Variants of a nanobody against 5-hydroxyisourate hydrolase

The target was 5-hydroxyisourate hydrolase: MSLSTHVLDAAKGLPAAGVAVRLDRRGEDGAWTTLAEASTDADGRIKEWGVLPQEGVHRLTFGTEGLSEFYPEVAVAFTIGDPGRHYHVPLLISPFAYSTYRGS

The starting nanobody, numbered sequentially like the target, was: QVQLQESGGGLVQPGGSLRLSCAASGFISSILLMYWVRQAPEKGLEWVSTIEIGNGITYYKDSVKGRFTVSRDNAKNTLYLQMNSLKPEDAAQYYCATWAIDDYELEHYRGQGTQVTVSS

All structures and outcomes described here were computed predictions, not measurements.

The first variant, E52D+Y59L+I101L, altered CDR2 and CDR3 of the starting nanobody, which had no reliably modelled contacts. Benchmarked against this parent sequence, the variant ranked lower for predicted binding. It could not be placed with confidence either, so no contact explained the decline.

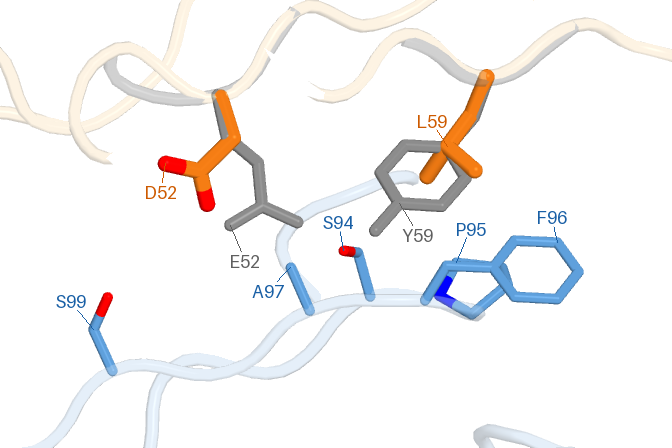
Y59L and E52D near target S94, P95, F96, A97 and S99, with the old binder laid onto the new pose, old side chains gray, new ones orange and target residues blue. These views use one predicted model apiece and draw its polar contacts as dashes; only those that persist from model to model count as bonds in the text.

Y35T+I101Y+L106Y removed an aromatic ring from CDR1 of the same parent and added two to CDR3. The complex was predicted to form less readily. Its geometry remained uncertain, leaving the cause unknown.

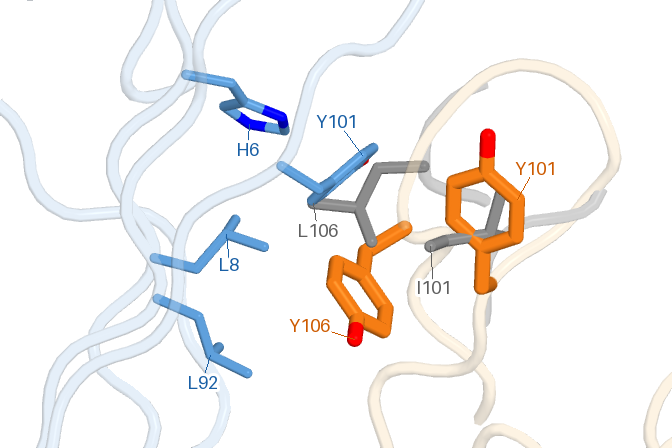
L106Y and I101Y beside target H6, L8, L92 and Y101.

Y104G+E105Q removed a ring and a negative charge from adjacent CDR3 positions whose contacts were unresolved. Predicted binding came out stronger, and this variant became the parent sequence. In the now well-defined complex, binder G104 made a backbone-to-backbone hydrogen bond with target S104, while binder Q105 hydrogen-bonded to target R45 and rested against target H88. Glycine's flexibility and glutamine's amide may have helped the loop settle, although neither mutation was tested alone.

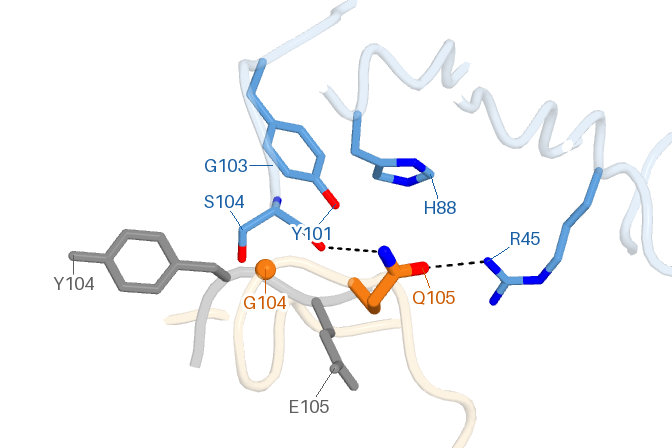
Y104G and E105Q with target R45, H88, Y101, G103 and S104.

T50W+E52M+Y59V replaced three polar groups in CDR2. Binder T50 had hydrogen-bonded to the backbone of target A11, and binder E52 and Y59 to target S94, with the tyrosine also covering target A11 and P95. Against the new parent sequence, the variant ranked lower for predicted binding. No dependable pose emerged, perhaps because the hydroxyl and carboxylate groups behind those bonds were gone.

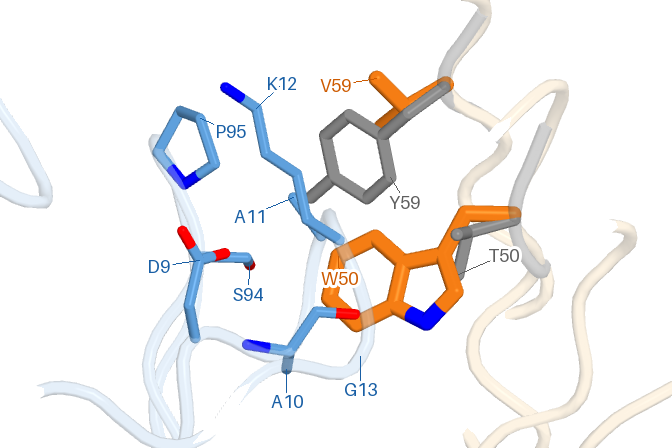
T50W and Y59V, laid onto the earlier pose, near target D9 to G13, S94 and P95.

Y59L+W99K+I101M changed that tyrosine again, along with two CDR3 residues. Binder W99 had lain against target H6, L8, G13 and P15 and hydrogen-bonded to the G13 backbone, while binder I101 had touched target Y101. The complex was expected to form far less readily, and its arrangement was unresolved. A flexible, charged lysine was plausibly a poor substitute for a broad indole ring, though the other mutations may have contributed.

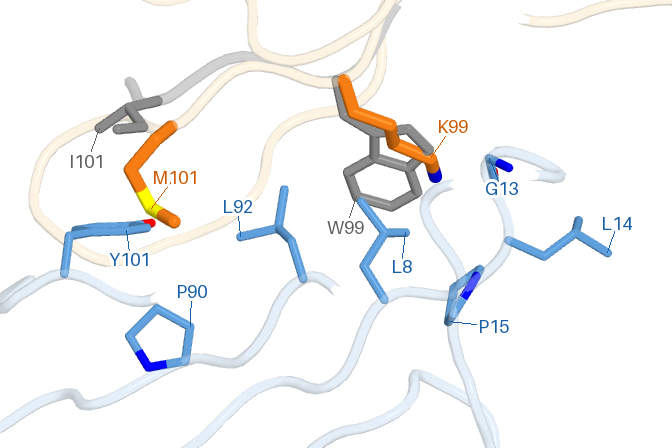
W99K and I101M, laid onto the earlier pose, near target L8, G13, P15 and Y101.

Y59R+D103G+Q105D redistributed charge, replacing binder Y59, D103, which had only grazed target S104, and Q105, the partner of target R45 and H88. Predicted binding came out far weaker than for the parent sequence. Without a trustworthy model, the effects of charge could not be separated from those of losing the ring or shortening residue 105.

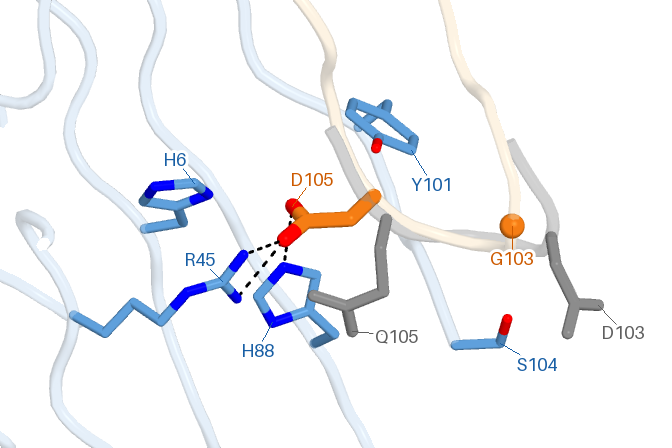
Q105D and D103G with target H6, R45, H88, Y101 and S104.

L32P+G104Y+Q105E restored the original CDR3 pair and put proline where binder L32 had met target L92. The variant ranked far below the parent sequence for predicted binding. Like the starting nanobody, it had no settled position on the target, consistent with a role for G104 and Q105. Proline may also have distorted CDR1.

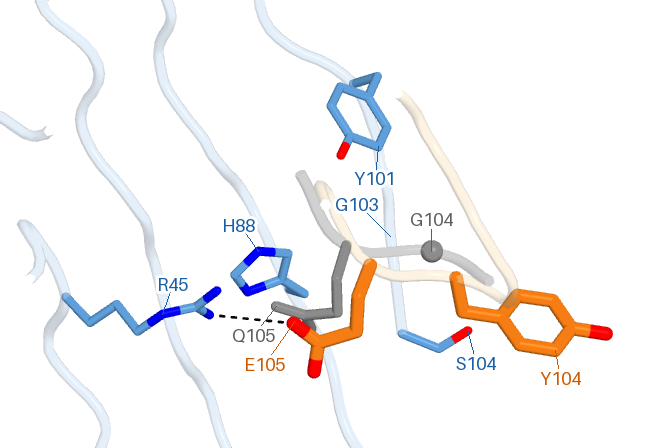
Q105E and G104Y beside target R45, H88, Y101, G103 and S104.

L32I+Y59I+Q105N changed the binder side chains facing target L92, S94 and R45, respectively. The complex was predicted to form far less readily, and no contacts could be assigned. Isoleucine lacks tyrosine's hydroxyl and flat face, and asparagine has a shorter reach than glutamine, so several interactions may have weakened together.

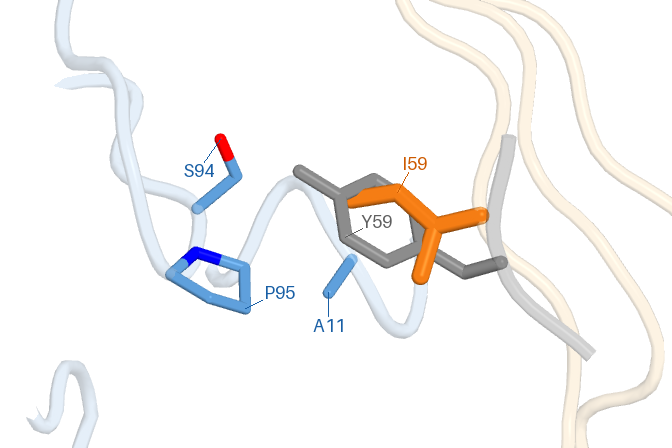
Y59I with target A11, S94 and P95.

L33N+E52Y+W99N replaced the leucine against target A10, the glutamate bonded to target S94 and the tryptophan over target L8 and P15. Computed binding came out far weaker than for the parent sequence. The pose was uncertain, but two small amides probably could not replace the lost nonpolar surface.

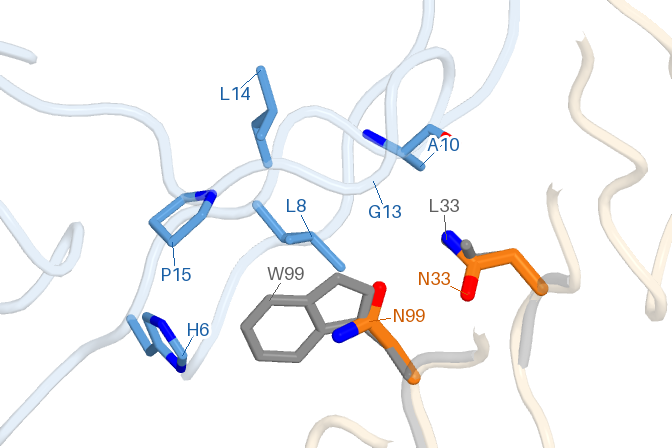
W99N and L33N, laid onto the earlier pose, near target H6, L8, A10, G13 and P15.

N55L+W99H+L106F altered the same tryptophan, together with binder N55, which had brushed target A97, and binder L106, which had nestled against target L8, L92 and Y101. Compared with the parent sequence, the variant ranked far lower for predicted binding. It gave no reliable structure. Histidine's smaller, more polar ring may have been insufficient at position 99, although that change was not isolated.

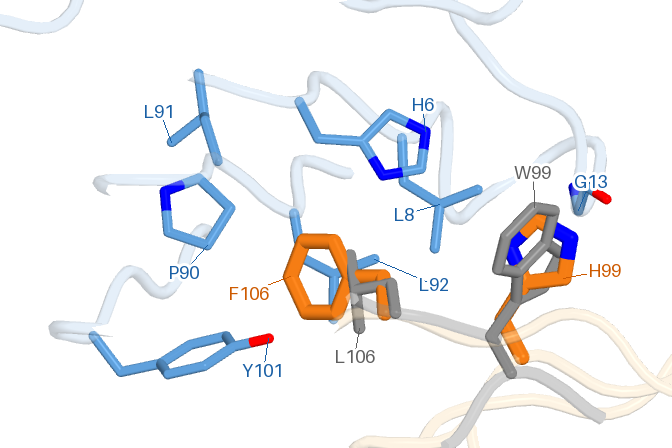
L106F and W99H among target H6, L8, G13, P90, L92 and Y101.

L33I+T50F+L106Y reshaped the side chain on target A10 and introduced rings at the positions facing target A11 and the target's L8, L92 and Y101 patch. The complex was predicted to form far more readily, and the variant became the parent sequence. Binder Y106 kept leucine's partners, added target P90 and L91, and hydrogen-bonded to target S99, T100 and, through its own backbone, Y101. Binder F50 lay against target A10, A11 and P95, whereas I33 made only glancing contacts.

The pose also shifted. Binder Y35 moved its hydrogen bond from the backbone of target G13 to that of A10, binder W47 bonded to target E69, and binder L32 left target L92. Broader packing combined with new polar contacts probably explained the gain.

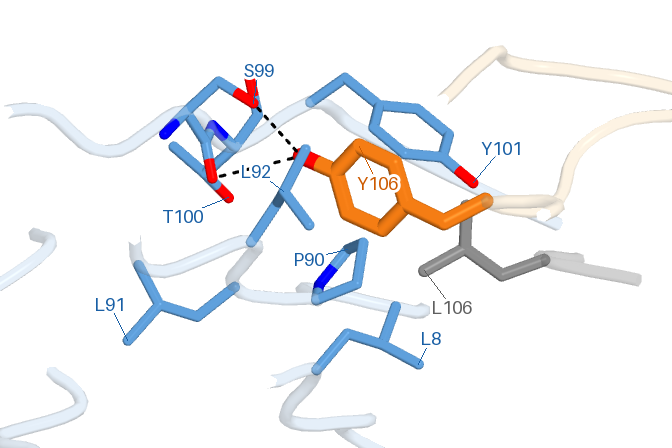
L106Y with target L8, P90, L91, L92, S99, T100 and Y101.

F50T+E52I+Y106E removed both newly packed rings and replaced binder E52, which by then only skimmed target A97. Predicted binding came out stronger than for the parent sequence, and all three mutations were carried forward. Binder E106 hydrogen-bonded to target H6, H88 and Y101, packed against target H6, L8, P90 and Y101, and bonded through its backbone to target R45. Its carboxylate appeared to suit the polar groups bordering this nonpolar patch.

As the pose shifted again, binder T50, Y35 and L32 regained their earlier links to target A11, G13 and L92, respectively, and binder W47 released target E69. Binder I33 settled onto target A10, which binder I52 scarcely reached. No single mutation could be given the credit.

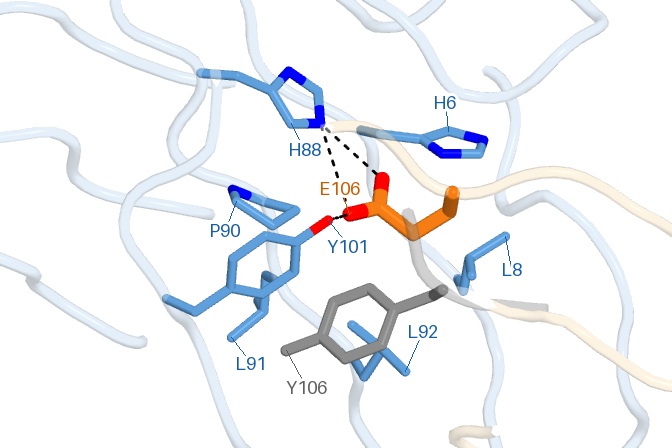
Y106E with target H6, L8, H88, P90, L92 and Y101.

I33Q+N55T+G104Y changed the isoleucine on target A10, the asparagine near target A97 and the glycine bonded to target S104. Benchmarked against the new parent sequence, the variant ranked far lower for predicted binding. Binder Q33 and Y59 gained hydrogen bonds to the backbones of target A10 and F96, but binder T55 had no steady partner and Y104 lacked glycine's backbone bond. A poorer CDR3 fit may have outweighed the additions.

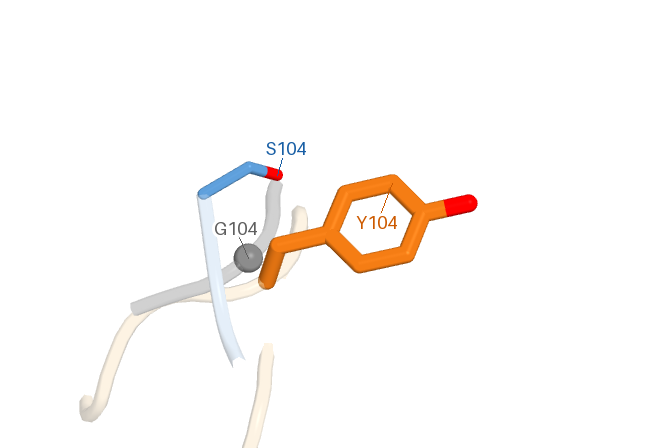
Binder G104Y beside target S104.

L32V+Q105E+E106L shortened the side chain on target L92 and changed the pair bonded to target H6, R45, H88 and Y101. The complex was expected to form less readily. Binder V32 still met target L92, and binder E105 formed a salt bridge with target R45. However, binder L106 offered only packing against target L8 and L92, and binder G104 lost its backbone bond. The salt bridge apparently did not compensate for the missing hydrogen bonds.

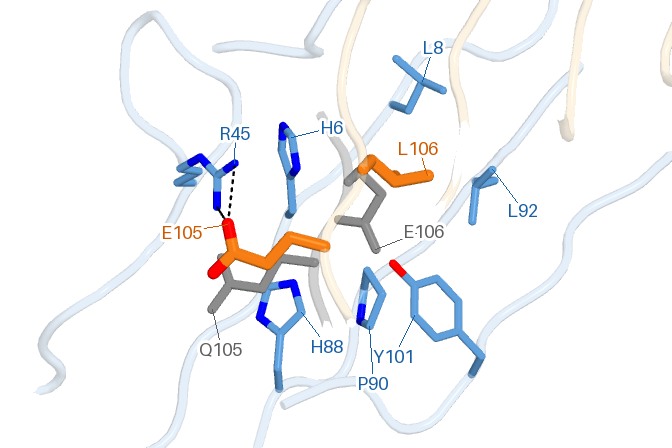
E106L and Q105E among target H6, L8, R45, H88, L92 and Y101.

I33M+I101F+G104S altered the residues contacting target A10, Y101 and S104, respectively. Modelled binding came out far weaker than for the parent sequence. The methionine and phenylalanine preserved those contacts, and the ring also reached target G103. The serine lost the backbone bond, however, while binder Q105 and E106 stopped packing against target H88 and Y101, respectively. Even a small side chain at position 104 may have disturbed the loop, as may the bulkier F101.

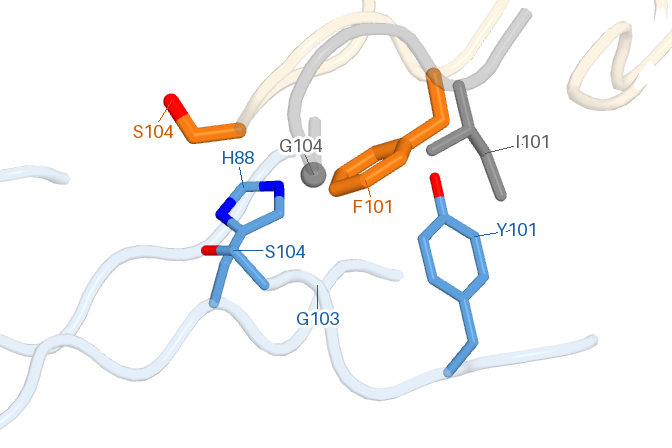
Binder I101F and G104S with target H88, Y101, G103 and S104.

G104Y+Q105R enlarged the two residues that had engaged target S104, R45 and H88. The variant ranked far below the parent sequence for predicted binding. This time binder Y104 kept the backbone bond and leaned on target G103 and S104, so that bond alone was not sufficient. Binder R105 lost glutamine's contacts and merely grazed target Y101, possibly because target R45 repelled its positive charge.

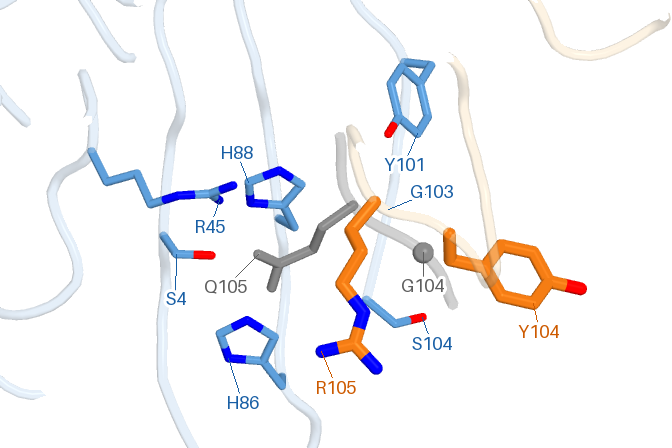
G104Y and Q105R near target R45, H88, Y101, G103 and S104.

T50W+W99S+E106I replaced the threonine bonded to target A11, the tryptophan over target L8 and P15, and the glutamate bonded to target H6, H88 and Y101. The complex was predicted to form far less readily. No convincing pose remained, plausibly because three separate attachment points had changed at once.

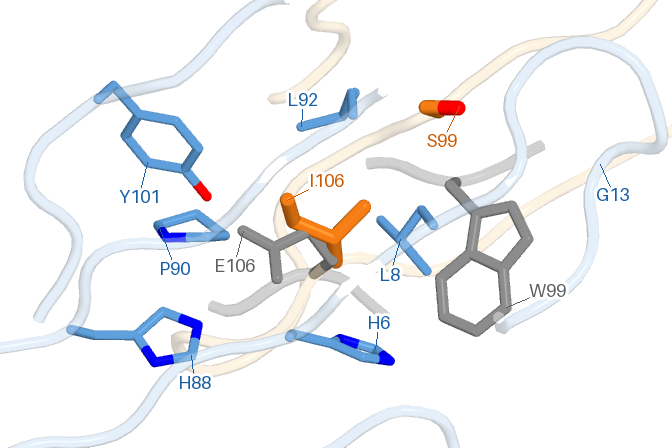
E106I and W99S with target H6, L8, G13, H88, P90 and Y101.

The best design overall was therefore the F50T+E52I+Y106E variant. It differed from the start by L33I+E52I+Y104G+E105Q+L106E, ranked far higher for predicted binding and had a confidently modelled interface. Its sequence was: QVQLQESGGGLVQPGGSLRLSCAASGFISSILIMYWVRQAPEKGLEWVSTIIIGNGITYYKDSVKGRFTVSRDNAKNTLYLQMNSLKPEDAAQYYCATWAIDDGQEEHYRGQGTQVTVSS

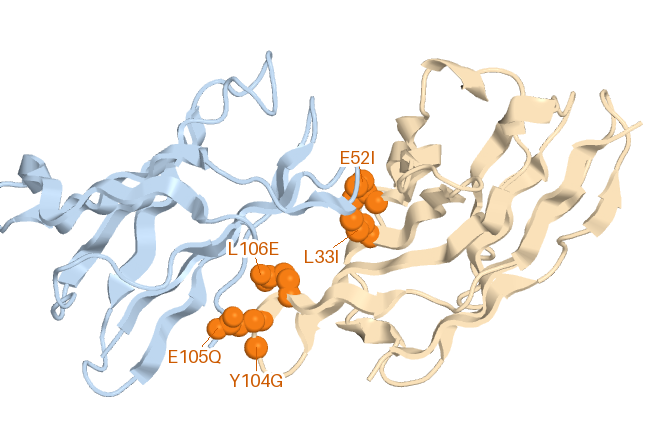
The final complex, with the target pale blue, the binder pale orange and side chains that differ from the start as orange spheres.

The predictions favored an interface centered on the binder's CDR3: a broad tryptophan at 99 over target H6, L8, G13 and P15, isoleucine at 101 against target Y101, glycine at 104 beside the backbone of target S104, and neutral glutamine at 105 for target R45 and H88. Position 106 did best with side chains that could both pack and hydrogen-bond, namely tyrosine or, in the best design, glutamate. Elsewhere, aliphatic binder residues at 32 and 33 covered target L92 and A10, binder Y35, W47 and T50 bonded to the target backbone at G13 and A11, and binder Y59 supplied a ring and a hydroxyl near target S94 and P95. Phenylalanine was also accommodated at 50.

The predictions disfavored variants that replaced binder W99 or Y59, added a side chain at 104, charged or shortened residue 105, or put tryptophan at 50. Because every variant combined mutations, each of these preferences remained an inference.